# Mutating a minibinder against a DUF4375 domain-containing protein

The target was a DUF4375 domain-containing protein, possibly a single domain of it. Its modelled site comprised a strand near the N-terminus, the flanking loops and a helical stretch near the C-terminus.

Target sequence: MKVETSTVTKLVISDVPRLDPISVFLEDFGRRDCPTEKDPNYQTAQGKITISCWDKGWNAYWGGMGPRTVAEFVTNCNASYVLNCLDRGISSTRFSGSALEALARRTVIKARRDLSMDKDEARRLFDQVEILGGLEVPNETWHHNDLLTDIFGEEWWHTLQEEAVEESHEYTYLLRIVEAVQKALAQPLSAAA

Starting minibinder, 63 residues: MDLMPVFLADRAKADPDATHEVKVEDAPGGKVYSVKVRFKSGTIEASPQDEAAFEIAREILSS

Modelled complex:
């Protein structure tokens, strides 16, 4: 096992409304050969950003930033791209039992209004949908397959995927951090030119 | 050389409402440098390990 020490740029971004201080570490690893048909001598920069805030941390690595440093690359990316590099698979929405309950109520009311559901059935279903509001994760919906089938039809999960959702606070939190970091890394000389 | 403290200093100089603080502290592993700028939008503190970048940033802020 070999241990080497090196230096790294650290930034601390503070006094951002409703955010704890953000620590940012920037690592530029230099350029590597990346020949192309049009430029056999082309080189691209490599780098990594590490971000922490309160009790959470994220990082992203890029092996091909073109001629840019990590700071320049991050500043020139849109926030959603950087965010998805920091937390792969994160979604701006998440499952919501309360959204599902509201959707189910609207669907039953619409079906009754359209006369596609008789009065007694609509009343029965409307009284039952309250239990859906307490669901916390998507997997729990399968415990209510009969109810959801009665309301939304045989392939009810397709309807729920995009409509039984609420804004993800985790996504919004990381987005605010990414935007603060991008603002902090902005190059004043490029603006002044 | 890490130029982030230099870019931060340039940004601070271009903003008439920004205030700044620079410091050098002795620590067991050597000197610790800090460039701290307070903007209306938030405060940014860069902690360079490169004395040359720190000195350039300090010169910018003092001009």
């Amino acid at each position: 096992m070999k241990v080497e020490t090196s230096t790294v740029t650290k930034l601390v971004i503070s006094d951002v409304p409703r955010l704890d201080p953000i620590s940012v570490f920037l690592e530029d690893f230099g350029r590597r050969d990346c020949p192309t048909e049009k430029d056999p001598n082309y080189q691209t920069a490599q780098g990594k950003i590490t971000i922490s805030c309160w009790d959470k941390g994220w990082n992203a690595y890029w092996g091909g930033m073109g001629p840019r440093t990590v700071a320049e690359f991050v500043t020139n990316c849109n926030a959603s791209y950087v965010l998805n590099c920091l937390d792969r698979g994160i979604s701006s929405t998440r499952f919501s039992g309360s959204a599902l309950e509201a959707l189910a109520r609207r669907t039953v009311i619409k079906a009754r209004r359209d006369l596609s559901m008789d009065k007694d059935e609509a009343r029965r279903l409307f009284d039952q949908v309250e239990i859906l509001g307490g669901l916390e994760v998507p997997n729990e919906t399968w415990h209510h397959n009969d109810l959801l089938t009665d309301i939304f039809g045989e392939e009810w999960w397709h309807t729920l995927q995009e409509e039984a959702v609420e804004e993800s606070h985790e996504y919004t939190y990381l987005l605010r951090i990414v935007e603060a970091v991008q603002k902090a890394l902005a190059q004043p000389l490029s603006a002044a030119a | 050389m890490d130029l982030m403290p230099v870019f931060l200093a340039d940004r601070a100089k271009a903003d008439p409402d920004a205030t700044h603080e620079v410091k050098v502290e002795d620590a067991p592993g050597g000197k610790v440098y800090s460039v701290k700028v307070r903007f209306k939008s938030g405060t940014i503190e860069a902690s360079p390990q490169d004395e040359a970048a720190f000195e350039i940033a300090r010169e910018i802020l003092s001009s």

Nothing was measured in a lab: structures were predicted, and each effect was judged from the computed interface. Each step mutated the baseline, the best design so far.

## Step 1: Phenylalanine in place of Ser41

The starting binder could not be placed reliably on the target, so its loop residue Ser41 had no assignable partners. With phenylalanine there, the binder was predicted to bind less tightly. Its placement stayed uncertain, leaving the result unexplained.

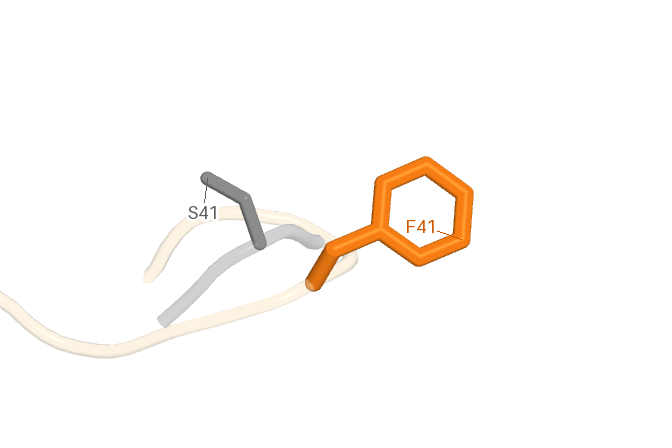
Phenylalanine (orange) in place of Ser41 (gray), with the old binder overlaid on the new pose and no target residue (blue elsewhere) near enough to draw. These views use one predicted model apiece and draw its polar contacts as dashes; the text goes by what most predictions agree on, which may be fewer bonds.

## Step 2: Tyrosine in place of Glu45

Glu45, in the binder's third strand, likewise lacked defined contacts. Tyrosine in its place likely disfavored complex formation, according to the prediction. Trading a carboxylate for an aromatic ring produced no dependable interface to interpret.

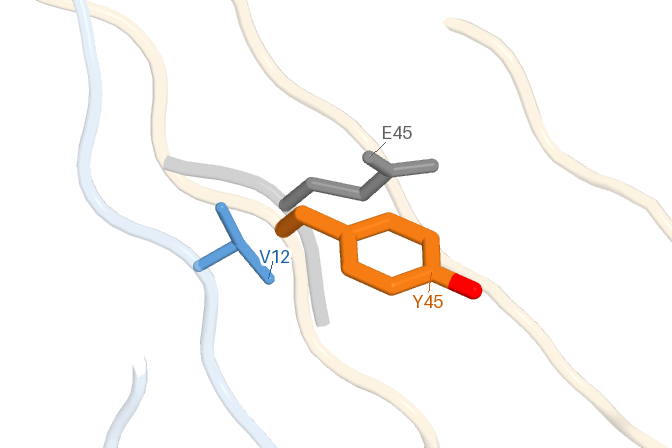
Tyrosine in place of Glu45, with target Val12.

## Step 3: Arginine in place of Thr43

Thr43 shared that strand, its partners equally uncertain. Introduced here, arginine was a predicted setback for binding. The complex remained unresolved, and the starting design stayed the baseline.

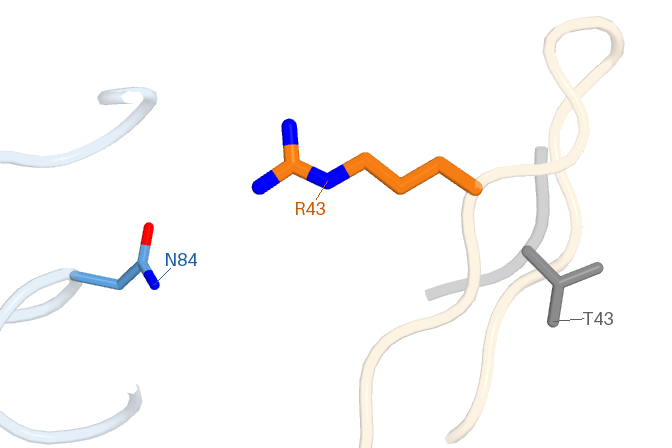
Arginine in place of Thr43, with target Asn84 and the old binder overlaid on the new pose.

## Step 4: Arginine in place of Asp10, isoleucine in place of Ser47

Neither Asp10, in the binder's first helix, nor Ser47, in its third strand, had established contacts. Modelling suggested that, with both mutations, the binder gained affinity. The pair was carried forward.

In the now defined complex, Ile47 formed a backbone-to-backbone hydrogen bond with target Lys10 and rested against it, while Arg10 had no consistent partner. Beta-branched isoleucine may have encouraged strand pairing, but neither mutation was tested alone.

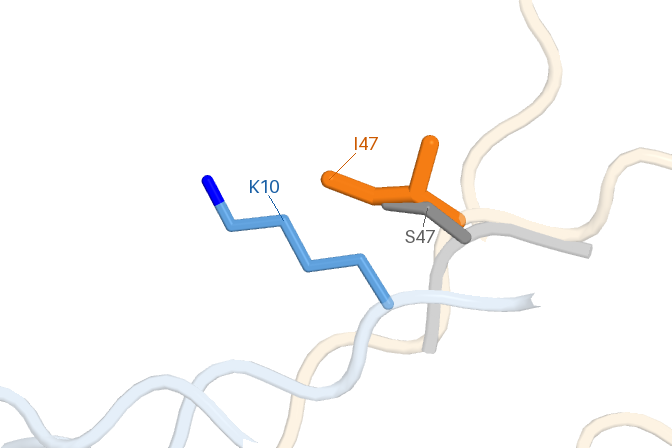
Isoleucine in place of Ser47, with target Lys10.

## Step 5: Leucine in place of Arg11, asparagine in place of Gly42

Arg11, in the binder's first helix, hydrogen-bonded to the backbone of target Ala184; Gly42, in the third strand, grazed target Ser14 and Asp15. The double variant performed far worse than the baseline in the prediction. It had no reliable placement, and the effect of leucine could not be separated from that of losing glycine's backbone freedom.

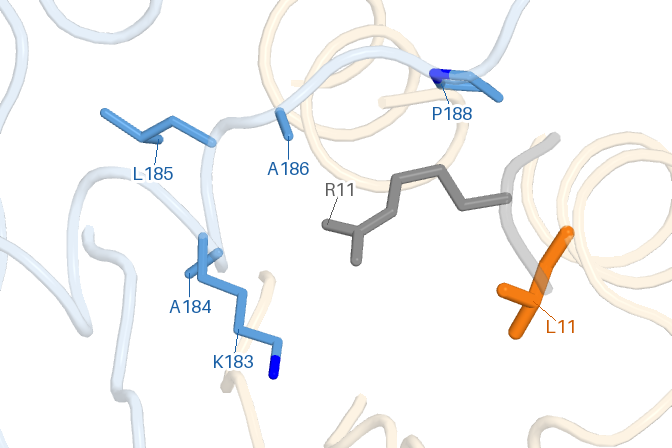
Leucine in place of Arg11, overlaid on the earlier pose, with target Lys183 through Ala186 and Pro188.

## Step 6: Glutamate in place of Asp2

Asp2, in the binder's N-terminal loop, brushed target Thr9. With glutamate there, the binder appeared to bind more tightly in the model, and this became the baseline.

Glu2 held no lasting contact. However, binder Met4 traded target Leu26 for Leu185, and binder Gln49 gained contact with target Thr9 and a hydrogen bond to the Thr7 backbone. The benefit was probably indirect.

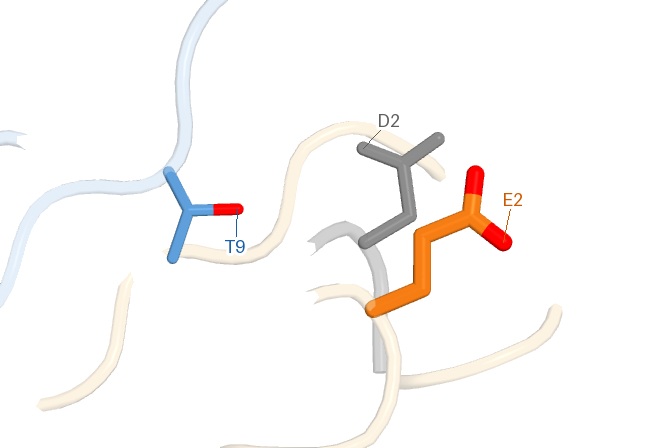
Glutamate in place of Asp2, with target Thr9.

## Step 7: Aspartate in place of Met1

The binder's Met1 lightly touched target Thr9, Asp28 and Thr69. Aspartate in its place was predicted to strongly disfavor complex formation. No trustworthy arrangement remained, perhaps because a short, charged side chain could not stand in for a long, nonpolar one.

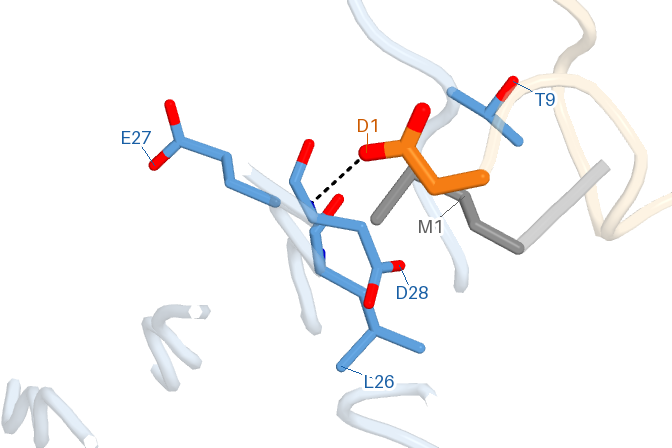
Aspartate in place of Met1, with target Thr9, Leu26, Glu27 and Asp28.

## Step 8: Valine in place of Glu45, glycine in place of Ala46

Binder Glu45 shared a backbone hydrogen bond with target Val12, and its strand neighbor Ala46 skimmed target Lys10 and Leu11. Introduced together, valine and glycine were a large setback for predicted binding. The interface became indeterminate, and this step alone could not apportion the loss.

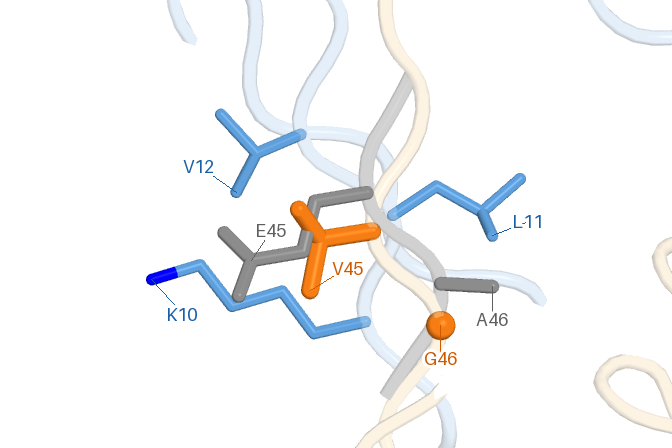
Valine and glycine in place of Glu45 and Ala46, with target Lys10, Leu11 and Val12.

## Step 9: Asparagine in place of Glu45

This mutation changed only Glu45, the backbone partner of target Val12. Modelling suggested that, with asparagine, the binder lost much of its affinity. Its position became uncertain too. Since asparagine can offer the same backbone bond, and tyrosine had also fared worse, glutamate's charge or shape may have mattered in ways the contacts did not show.

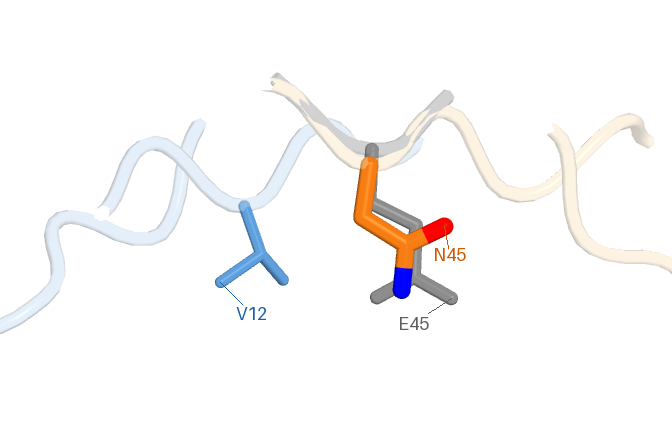
Asparagine in place of Glu45, with target Val12.

## Step 10: Aspartate in place of Phe7

Phe7, in the binder's first helix, lay against target Gln187 and Pro188. The aspartate variant performed far worse than the baseline in the model. It found no settled position, plausibly because a small carboxylate could not cover the proline as a ring did.

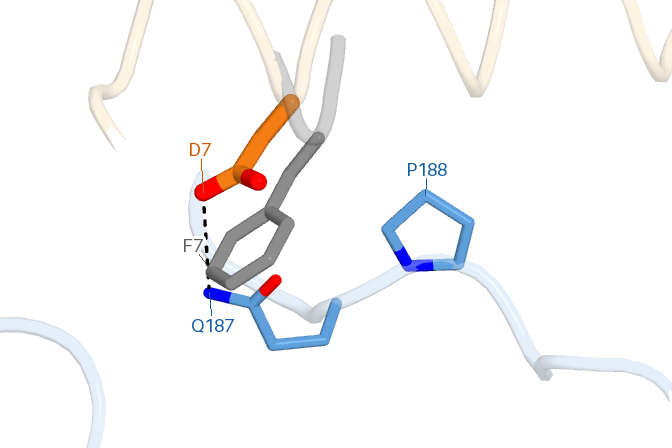
Aspartate in place of Phe7, with target Gln187 and Pro188.

## Step 11: Threonine in place of Met1

Binder Met1 still made glancing contact with target Thr9, Asp28 and Thr69. With threonine there, the binder was predicted to bind far less tightly. The complex was again poorly defined. Threonine is neutral, so losing methionine fitted both results at this position better than charge repulsion did, though such faint contacts hardly explained their size.

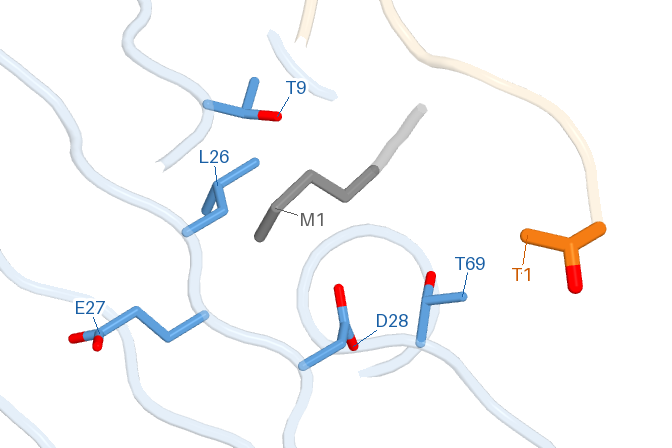
Threonine in place of Met1, overlaid on the earlier pose, with target Thr9, Leu26 through Asp28 and Thr69.

## Step 12: Glycine in place of Ala46

Binder Ala46, just within reach of target Lys10 and Leu11, was now mutated alone. Glycine likely disfavored complex formation, by a large computed margin. No clear binding mode survived, possibly because glycine's flexibility loosened the pairing strand.

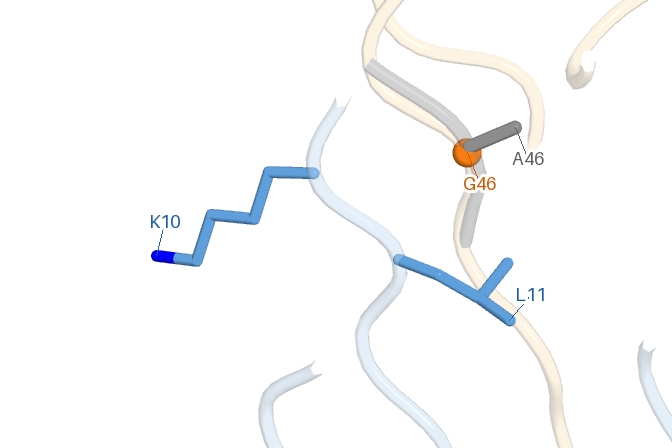
Glycine in place of Ala46, with target Lys10 and Leu11.

## Step 13: Threonine in place of Pro48

Pro48, ending the binder's third strand, had no persistent target contact. Introduced here, threonine was a predicted improvement for binding and was kept.

Thr48 nestled against target Thr9 and hydrogen-bonded to it. Unlike proline, threonine offers a hydroxyl and a backbone NH, which probably suited this polar neighbor. Binder Met4 returned from target Leu185 to Leu26, while binder Gln49 lost its hydrogen bond to target Thr7 and its contact with Val8.

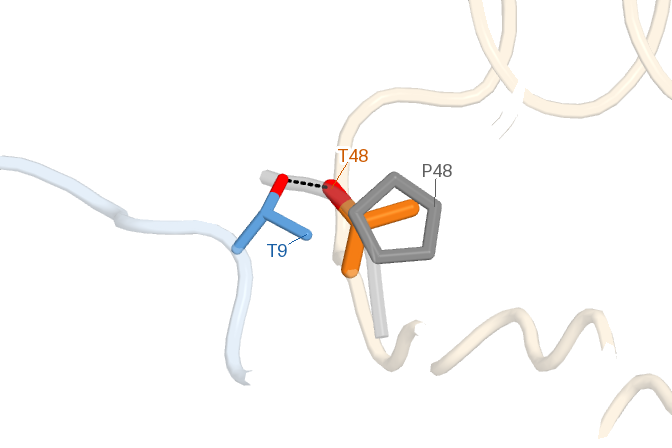
Threonine in place of Pro48, with target Thr9 and the old binder overlaid on the new pose.

## Step 14: Alanine in place of Arg11

Binder Arg11 now hydrogen-bonded to the backbones of target Lys183 and Ala184 and leaned on Pro188. Modelling suggested that, with alanine, the binder gained affinity, making this the baseline.

Ala11 only grazed target Gln187, Pro188 and Ala191. Elsewhere in the binder, Met4 moved from target Leu26 to Pro188, Phe7 exchanged Gln187 for Ala192, and Phe39 reached Gln187. Removing bulk may have let these nonpolar groups settle against the target helix.

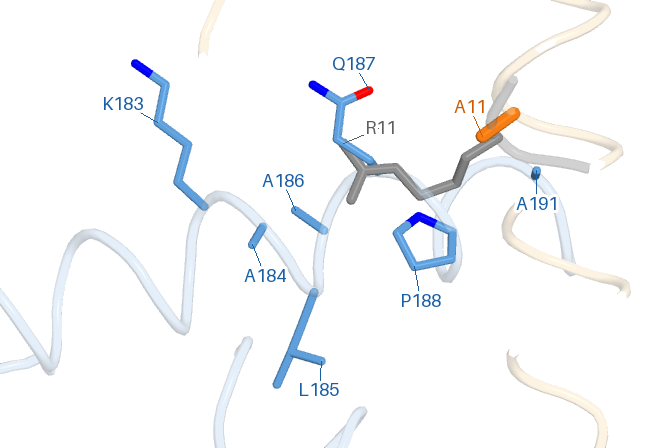
Alanine in place of Arg11, with target Lys183 through Pro188 and Ala191.

## Step 15: Histidine in place of Phe7

Binder Phe7 now covered target Pro188 and Ala192. The histidine variant performed on par with the baseline in the prediction and was not adopted. His7 kept both contacts, although binder Ile44 lost touch with target Gln187. Set beside aspartate, this suggested that a flat ring mattered more than strict hydrophobicity.

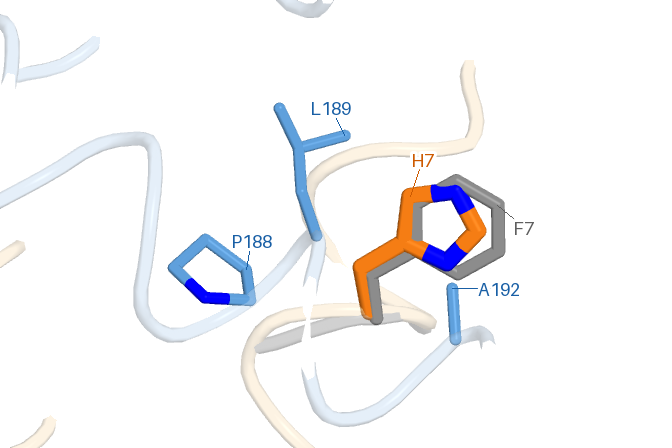
Histidine in place of Phe7, with target Pro188, Leu189 and Ala192.

## Step 16: Glutamine in place of Thr43, valine in place of Glu45

Binder Thr43 paired backbones with target Ser14 and both touched and hydrogen-bonded to Asp15; Glu45 paired with target Val12. With glutamine and valine, the binder was predicted to bind far less tightly. It could no longer be placed reliably. Losing threonine's fit to Asp15, losing glutamate, or both could have been responsible.

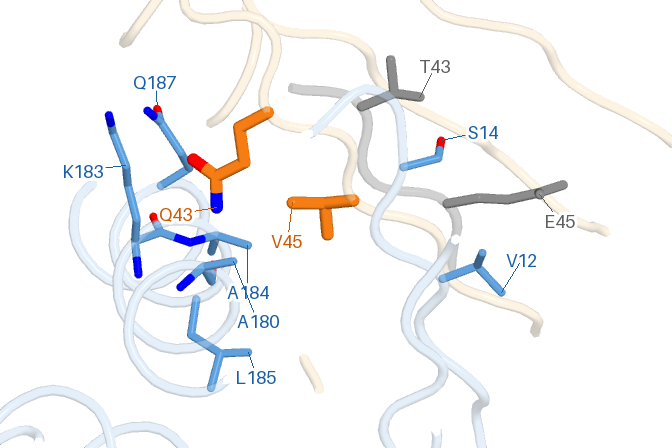
Glutamine and valine in place of Thr43 and Glu45, overlaid on the earlier pose, with target residues including Val12, Ser14, Ala184 and Gln187.

## The best design and what the predictions favor

The step 14 variant ranked highest, far above the start, with a confidently predicted interface. It carried Glu2, Arg10, Ala11, Ile47 and Thr48.

Final sequence: MELMPVFLARAAKADPDATHEVKVEDAPGGKVYSVKVRFKSGTIEAITQDEAAFEIAREILSS

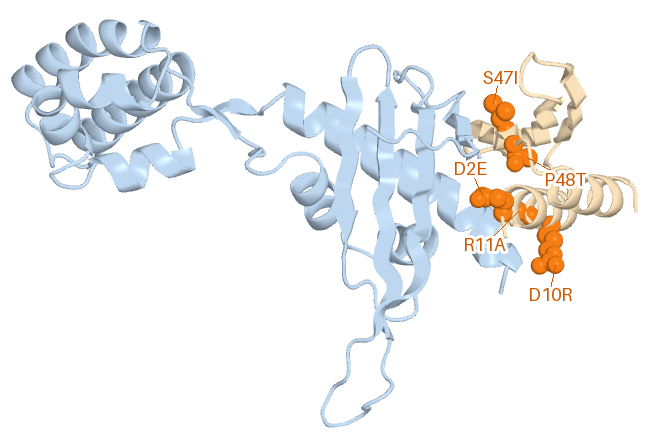
The final complex, with the target pale blue, the binder pale orange and side chains differing from the start as orange spheres.

The predictions favored a binder strand paired with the target's, through backbone bonds from Thr43, Glu45 and Ile47 to target Ser14, Val12 and Lys10, respectively. Threonines at binder positions 43 and 48 supplied polar partners for target Asp15 and Thr9. Glutamate was preferred at 45 and alanine at 46, while the support for isoleucine at 47 was shared with Arg10.

Against the target helix, the predictions favored nonpolar contacts from binder Met4, Phe39 and Ile44, a ring at 7 and a small side chain at 11. They argued against glycine at 46, proline at 48, aspartate at 7 and short polar replacements for Met1.